Designing a minibinder against CinA

The target is the competence/damage-inducible domain protein CinA from Oxalobacter.

Target sequence: MTPYELAQRIGFLLSQKKLKLAIVESCTGGSLAKLVTDVPGASEWFDCGFITYSNESKIRSVNVPEELIAQNGAVSQKVALAMAKGGLDVTNADIVISTTGIAGPDGGSLEKPVGTVCFGFATKESYFSTDKQLFDGDRSKIREKSVIYSLECLCNYLETGHF

Starting minibinder sequence: MKTIIIEIDGIEFEVDIEPLKPENPNYTGVSVQIRYKDKNGERYDIRQQFYRDKDGKYYTYDGDQYKEIEEGSPDLQIAKRVFEEVE

Here is the predicted structure of the unmutated complex.
């Protein structure tokens, strides 16, 4: 299934279930929101997207606790989950996806792996999920793989009830 | 993969366990998927990794540092139990 076909399927499922999606991005820079809105008719099931690229914007826009970032770092499952839960609180969405990660080529020492991306998922049914992946490739490829992975998880949730 | 059930303070955690080989050889690791329902009825499905050093201390990894898991936390109780199942 191509990324676009995956987005189409998600749009069909969200429409069928009368659910709305919001997205809170960091490392993916808006490319996740771009892909889902490439689908004609997305305004029926897509509420909004945030590009919370700085720590301050995570706090200000989606209510991530400042101390959570200080304790765990912005690239962490705890912050990814807080981004998704915060997105749920500040939007009309039924489901929120969040991404935060290290796309590179820089991102720290040789001991800190570029390609680490954390994901958050939050639903109005009070079901929350988080994951961490390590992707290979350059900056563009890591961001692309992050977008695809988050949509695969969402599609799985819509089909099976589990992210 | 192995699945165990852990009860902590009246909350039941269903934990799927797989061994993990970390890049830093001073640690052993496990990959876990933890499912539970909290006191407020919120359901969680957390995919996470725990690490253990040679001195028997337990850690999470934030992408930069190994952070020792807080004493008395549910995560520490889960990590201890999980490592018993793979060792």
């Amino acid at each position: 299934m191509t990324p676009y076909e995956l987005a189409q399927r998600i749009g069909f499922l969200l429409s069928q279930k009368k659910l709305k999606l919001a997205i809170v991005e960091s490392c993916t820079g808006g490319s996740l929101a771009k892909l889902v809105t490439d689908v004609p008719g997305a305004s029926e099931w897509f509420d909004c997207g945030f590009i919370t690229y700085s720590n301050e914007s995570k706090i200000r826009s989606v209510n991530v606790p400042e101390e959570l970032i200080a304790q765990n770092g912005a690239v962490s499952q705890k912050v990814a989950l807080a981004m998704a839960k915060g997105g749920l609180d500040v939007t009309n969405a039924d489901i929120v996806i969040s991404t935060t990660g290290i796309a590179g080529p820089d991102g720290g020492s040789l001991e800190k792996p570029v390609g680490t991306v954390c994901f958050g998922f939050a639903t109005k049914e009070s079901y929350f999920s988080t994951d961490k992946q390590l992707f290979d490739g350059d900056r563009s490829k890591i961001r692309e793989k992050s977008v695809i992975y988050s949509l695969e998880c969402l599609c799985n949730y819509l089909e099976t009830g589990h992210f | 993969m192995k699945t165990i059930i852990i009860e902590i303070d009246g909350i039941e955690f269903e934990v799927d366990i797989e061994p993990l080989k970390p890049e830093n050889p001073n640690y052993t690791g496990v990959s876990v998927q933890i499912r539970y329902k909290d006191k407020n009825g919120e359901r969680y499905d957390i995919r996470q990794q725990f690490y253990r050093d040679k001195d028997g201390k337990y850690y999470t990894y934030d992408g930069d540092q190994y952070k020792e898991i807080e004493e008395g936390s549910p995560d520490l109780q889960i990590a201890k139990r999980v490592f018993e199942e793979v060792e």

Everything said here about structures and binding is predicted by computation, not measured.

What happens when the starting binder receives R43K/D64E/K67E? The design is inferior by the score. In the parent, R43, on strand 4, pairs its backbone with target S126 and F128 and rests against Y127. Loop residue D64 leans on target K112, while K67 has no lasting contact. The new design cannot be placed reliably, so the cause is unclear.

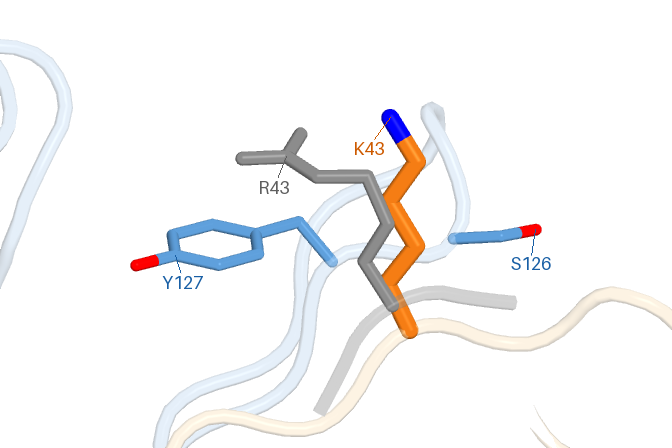
R43K beside target S126 and Y127, with the old side chain gray, the new one orange and target residues blue. These views use one predicted model apiece and draw its polar contacts as dashes; the discussion ignores those that don't recur across predictions.

How does R43F/R47S/K67S compare with the same parent? It underperforms badly in silico, with no dependable pose. R47, also on strand 4, had bonded through its backbone to target Q77 and T130, lain against D131 and reached the backbone of F163. Serine is too short for that reach, though the other substitutions may matter too.

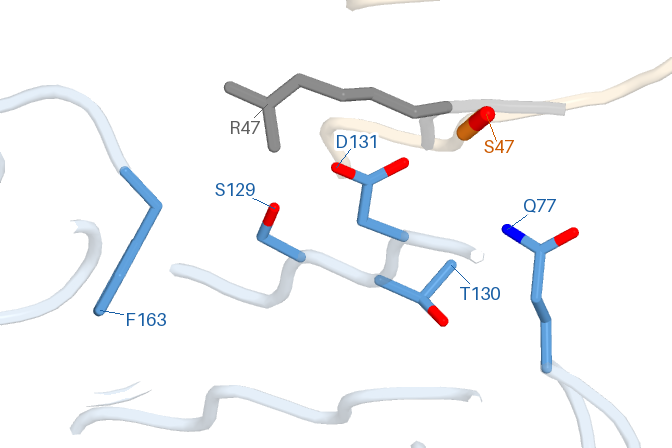
R47S with target Q77, T130, D131 and F163.

And E42M/R43N/R47F? By the model, it is far less likely to bind, and its position on the target is uncertain. Methionine cannot keep the salt bridge from binder E42 to target K85, and phenylalanine lacks the hydrogen-bond donors of R47. Either loss could contribute.

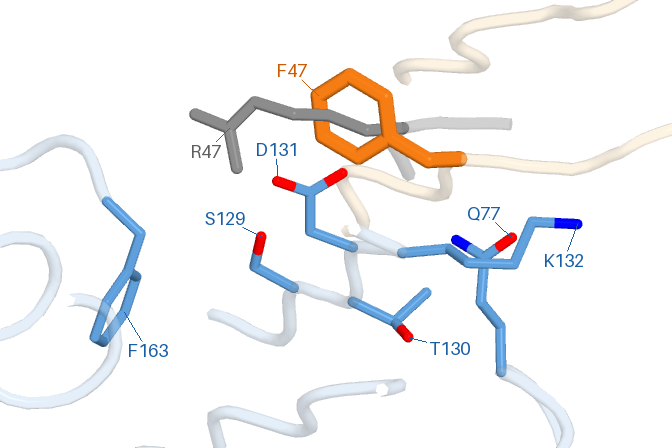
R47F with target Q77, T130, D131 and F163.

What about E42Q/I46S/Q49D, all along strand 4? The score rates it inferior, again without a settled pose. Glutamine removes the charge facing target K85, serine shrinks a side chain that lay against target T130, and aspartate replaces a glutamine that only grazed target K132. Their effects cannot be separated.

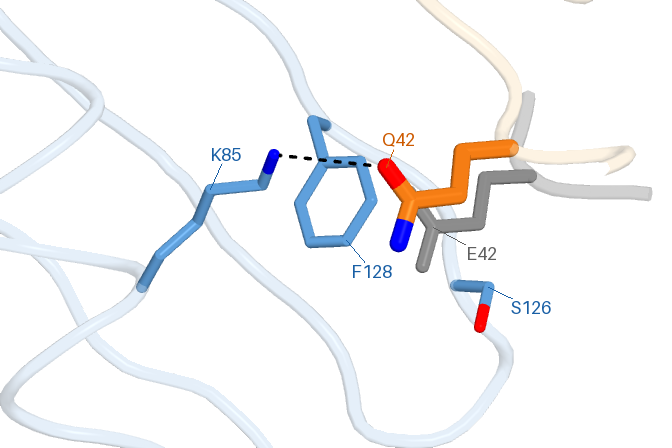
E42Q with target K85, S126 and F128.

Where does R47F/Q49N/D64T land? It underperforms in silico, so the starting binder remains the parent. The substitutions alter side chains that met target D131, K132 and K112, respectively, but no trustworthy pose shows what replaces those contacts.

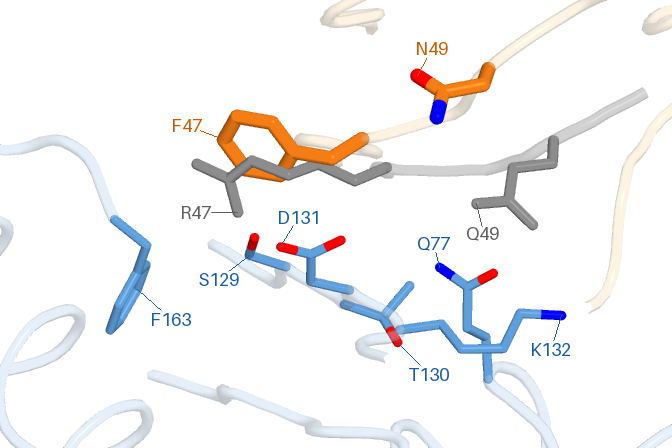
R47F and Q49N with target Q77, D131 and K132.

What does E23A/R47Q/D62N do? This design is far superior by the score and becomes the parent. The binder shifts, and two loop positions that had no stable contact now engage: A23 touches target L110 and bonds through its backbone to E111, and N62 rests on target N72. Q47 gives up target F163 but hydrogen-bonds to Q77, D131 and the backbone of K132, as suits an amide that both donates and accepts. Binder N24 and Q49 also gain bonds, to target E111 and Q77. The credit belongs to the three substitutions together.

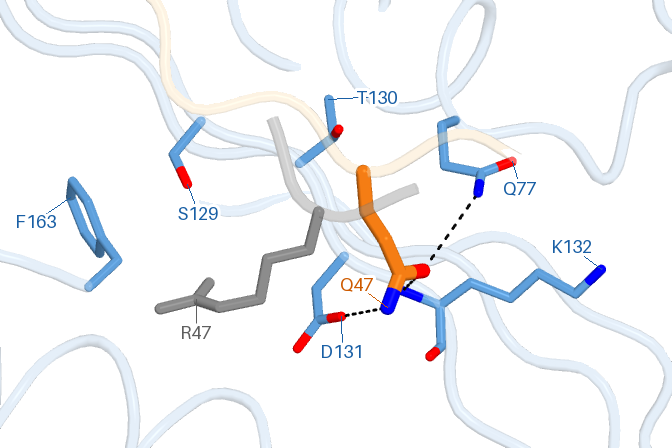
R47Q with target Q77, T130, D131, K132 and F163.

How does the new parent respond to P22D/A23K/Y44E? It becomes much less likely to bind, by the model, and loses its defined pose. Binder Y44 had lain against target L81, K85 and F128 while hydrogen-bonding to K85. Glutamate might pair with the lysine, but is a poor partner for the greasy residues. The two new charges in the loop facing target L110 and E111 may also contribute.

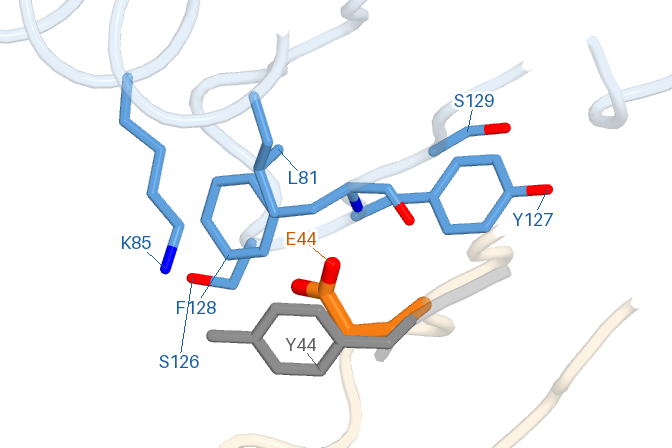
Y44E, laid onto the parent's pose, with target L81, K85 and F128.

What follows from Q47R/Y61R/N62D? The result is far inferior by the score. R47 forms a salt bridge with target D131 and a hydrogen bond to Y149, but the binder moves. Y61, on strand 5, had nestled against the target's S109–K112 loop, whereas R61 only bonds through its backbone to target K132. D62 leaves target N72, and binder A23 and N24 release the same target loop. The salt bridge apparently cannot compensate.

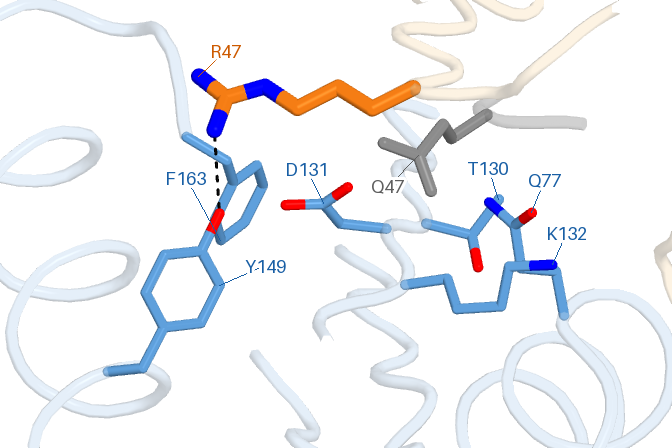
Q47R with target Q77, D131, K132 and Y149.

Does R43K/Q47E/N62A change the picture? In silico it is level with the parent, which stays. K43 keeps the arginine's contacts, and A62 still touches target N72. E47 retains the backbone bonds and the fit against target D131 and K132, despite sitting near the like charge of D131. This suggests that shape matters more than charge at position 47.

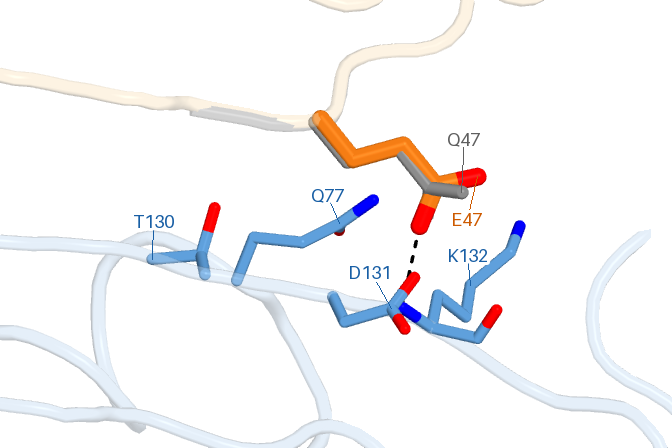
Q47E with target Q77, T130, D131 and K132.

What of Q47R/F50Y/N62D? It underperforms by a wide margin in silico. Position 50 has no stable contact before or after, and D62 stays on target N72. R47 again bridges to target D131, but loses the glutamine's side-chain bond to Q77 and its hold on K132, while binder I46 leaves target S129. Arginine may fit less well here, although its return has each time been accompanied by D62.

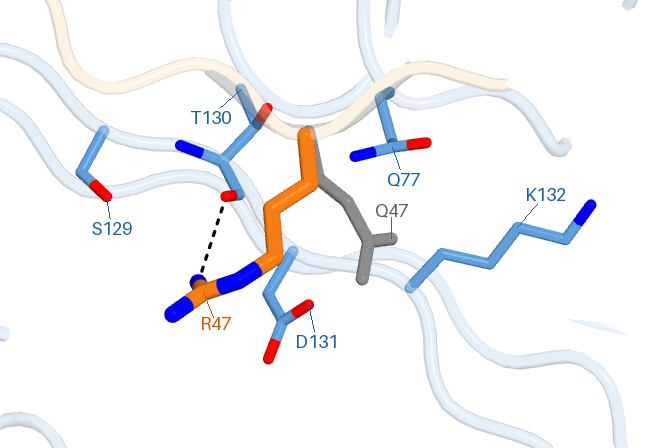
Q47R with target Q77, D131 and K132.

How does Q49F/Y61M/K67H fare? The model makes it far less likely to bind. None of the new residues holds a steady contact. Q49 had hydrogen-bonded to target Q77 and K132, which a phenylalanine side chain cannot do, and Y61 had gripped the target's S109–K112 loop. K67 had merely brushed target Q71. Binder A23 and N24 also lose their bonds to target E111.

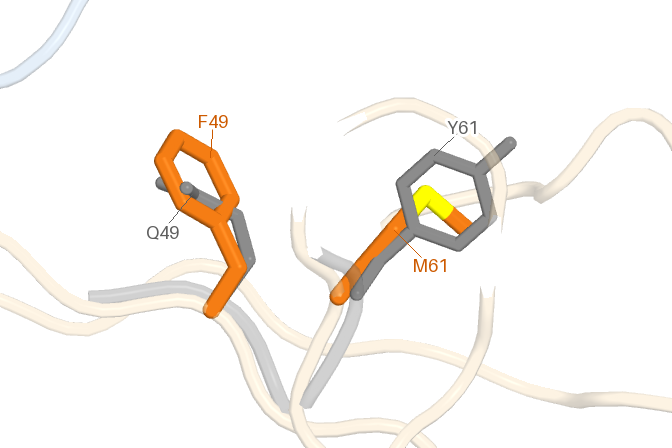
Y61M and Q49F, with the old binder laid onto the new pose and no target residue close enough to be drawn.

What comes of R35K/I46V/K67I? It outperforms the parent in silico and takes its place. Position 35, on strand 3, stays clear of the target, and I67 brushes target Q71 as lysine did. V46 keeps target T130 but leaves S129, as does binder D45. Valine and isoleucine generally suit strands, but the contacts do not explain the gain.

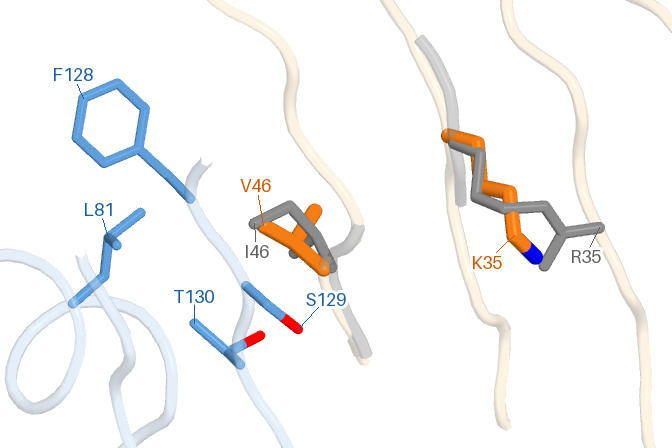
I46V with target S129 and T130, in a close-up that also shows R35K.

What happens with P22A/R43K/Y61K? This design is far inferior by the score and has no reliable pose. P22 had only grazed target E111, and K43 was tolerated in an earlier combination. Suspicion therefore falls on Y61K, which exchanges the ring lying against target S109, E111 and K112 for a flexible, charged chain.

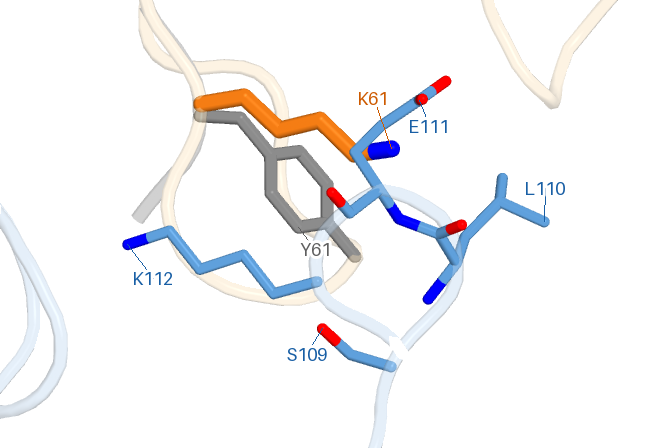
Y61K, laid onto the parent's pose, with target S109, L110, E111 and K112.

And P22A/Q33R/D53N? By the model it is more likely to bind, and it becomes the parent. A22 barely reaches target E111, like the proline, and position 53 stays out of contact. On strand 3, Q33 had just skimmed target T130, whereas the longer, positive R33 bonds to that residue's backbone and forms a salt bridge with D131. This is the likeliest source of the gain, though binder Q47 loses its side-chain bond to target Q77.

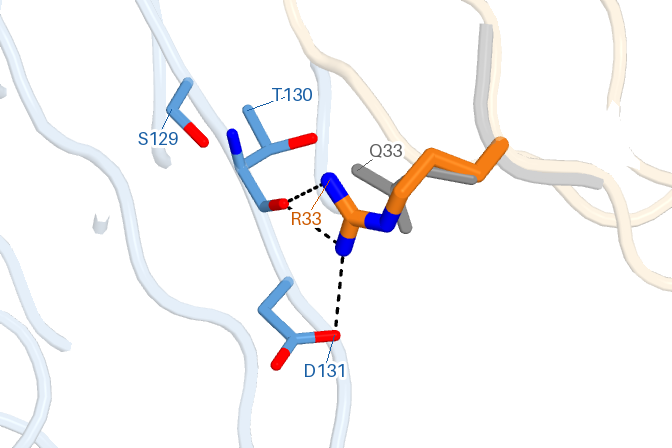
Q33R with target S129, T130 and D131.

What is the effect of A23D/R33K/E42L? The design underperforms heavily in silico. D23 keeps the alanine's contacts, but K33, though positive, holds neither target T130 nor D131. L42 still lies on target S126 and F128 but cannot bridge to K85. Losing these salt bridges probably outweighs gains elsewhere, such as binder Q48 touching target K78.

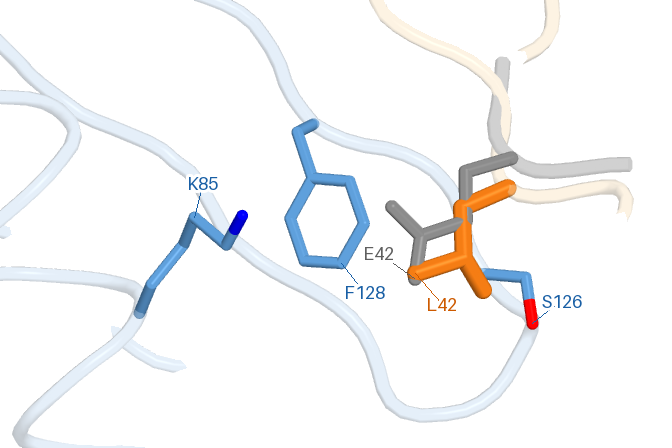
E42L with target K85, S126 and F128.

How do the large rings of A23F/R33W/Y61W perform? The combination is inferior by the score. F23 extends its contact to target E111 and P113, and W61 stays on the target's S109–K112 loop, hydrogen-bonding to S109. W33, however, scarcely reaches target D131. The loss of the arginine's salt bridge and hydrogen bond is a plausible cause.

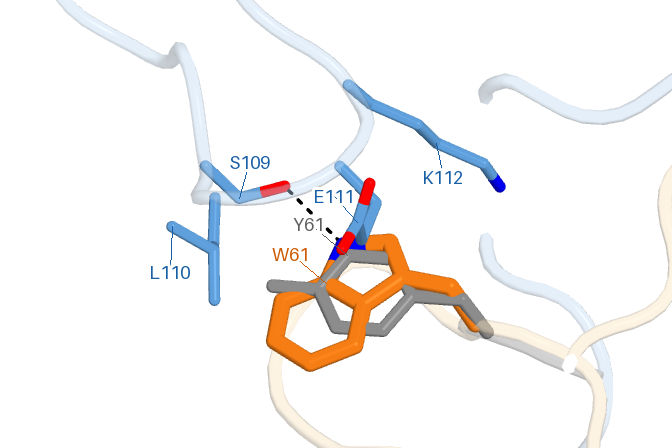
Y61W with target S109, L110, E111 and K112.

The best design overall therefore carries E23A/R47Q/D62N, R35K/I46V/K67I and P22A/Q33R/D53N. It is far superior to the starting binder by the score, and its interface is predicted with confidence.

Final sequence: MKTIIIEIDGIEFEVDIEPLKAANPNYTGVSVRIKYKDKNGERYDVQQQFYRNKDGKYYTYNGDQYIEIEEGSPDLQIAKRVFEEVE

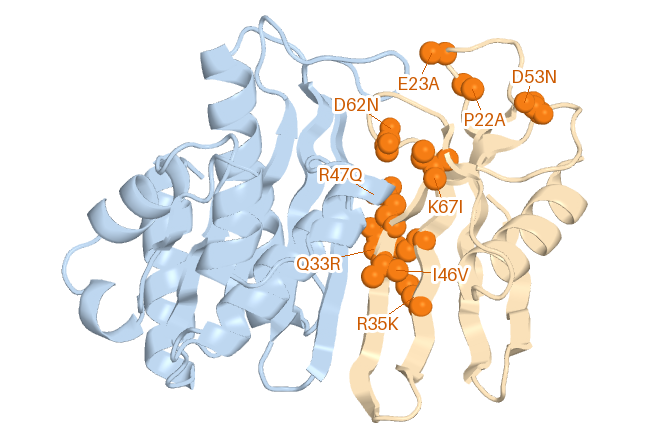
The final complex, with the target pale blue, the binder pale orange and the side chains that differ from the start as orange spheres.

What, then, does CinA want from a binder? The predictions favor a strand that pairs with target S126–T130 through the backbones of binder R43 and D45. Around it, they favor an acid at 42 for target K85, tyrosine at 44 for the L81 and F128 patch, and a compact side chain such as valine at 46 against T130. Glutamine suits 47, with glutamate apparently tolerated, and glutamine at 49 bonds to target Q77 and K132. Arginine at 33 reaches target D131 where lysine and tryptophan fall short.

They also favor holding the target's S109–K112 loop with an aromatic ring at binder position 61 and backbone bonds from 23 and 24, with asparagine or alanine at 62 against target N72. The choices to avoid are removing the charge at 42, the ring at 44 or 61, or the amide at 49, and pairing arginine at 47 with aspartate at 62. Since every substitution came in a group, these preferences remain inferences.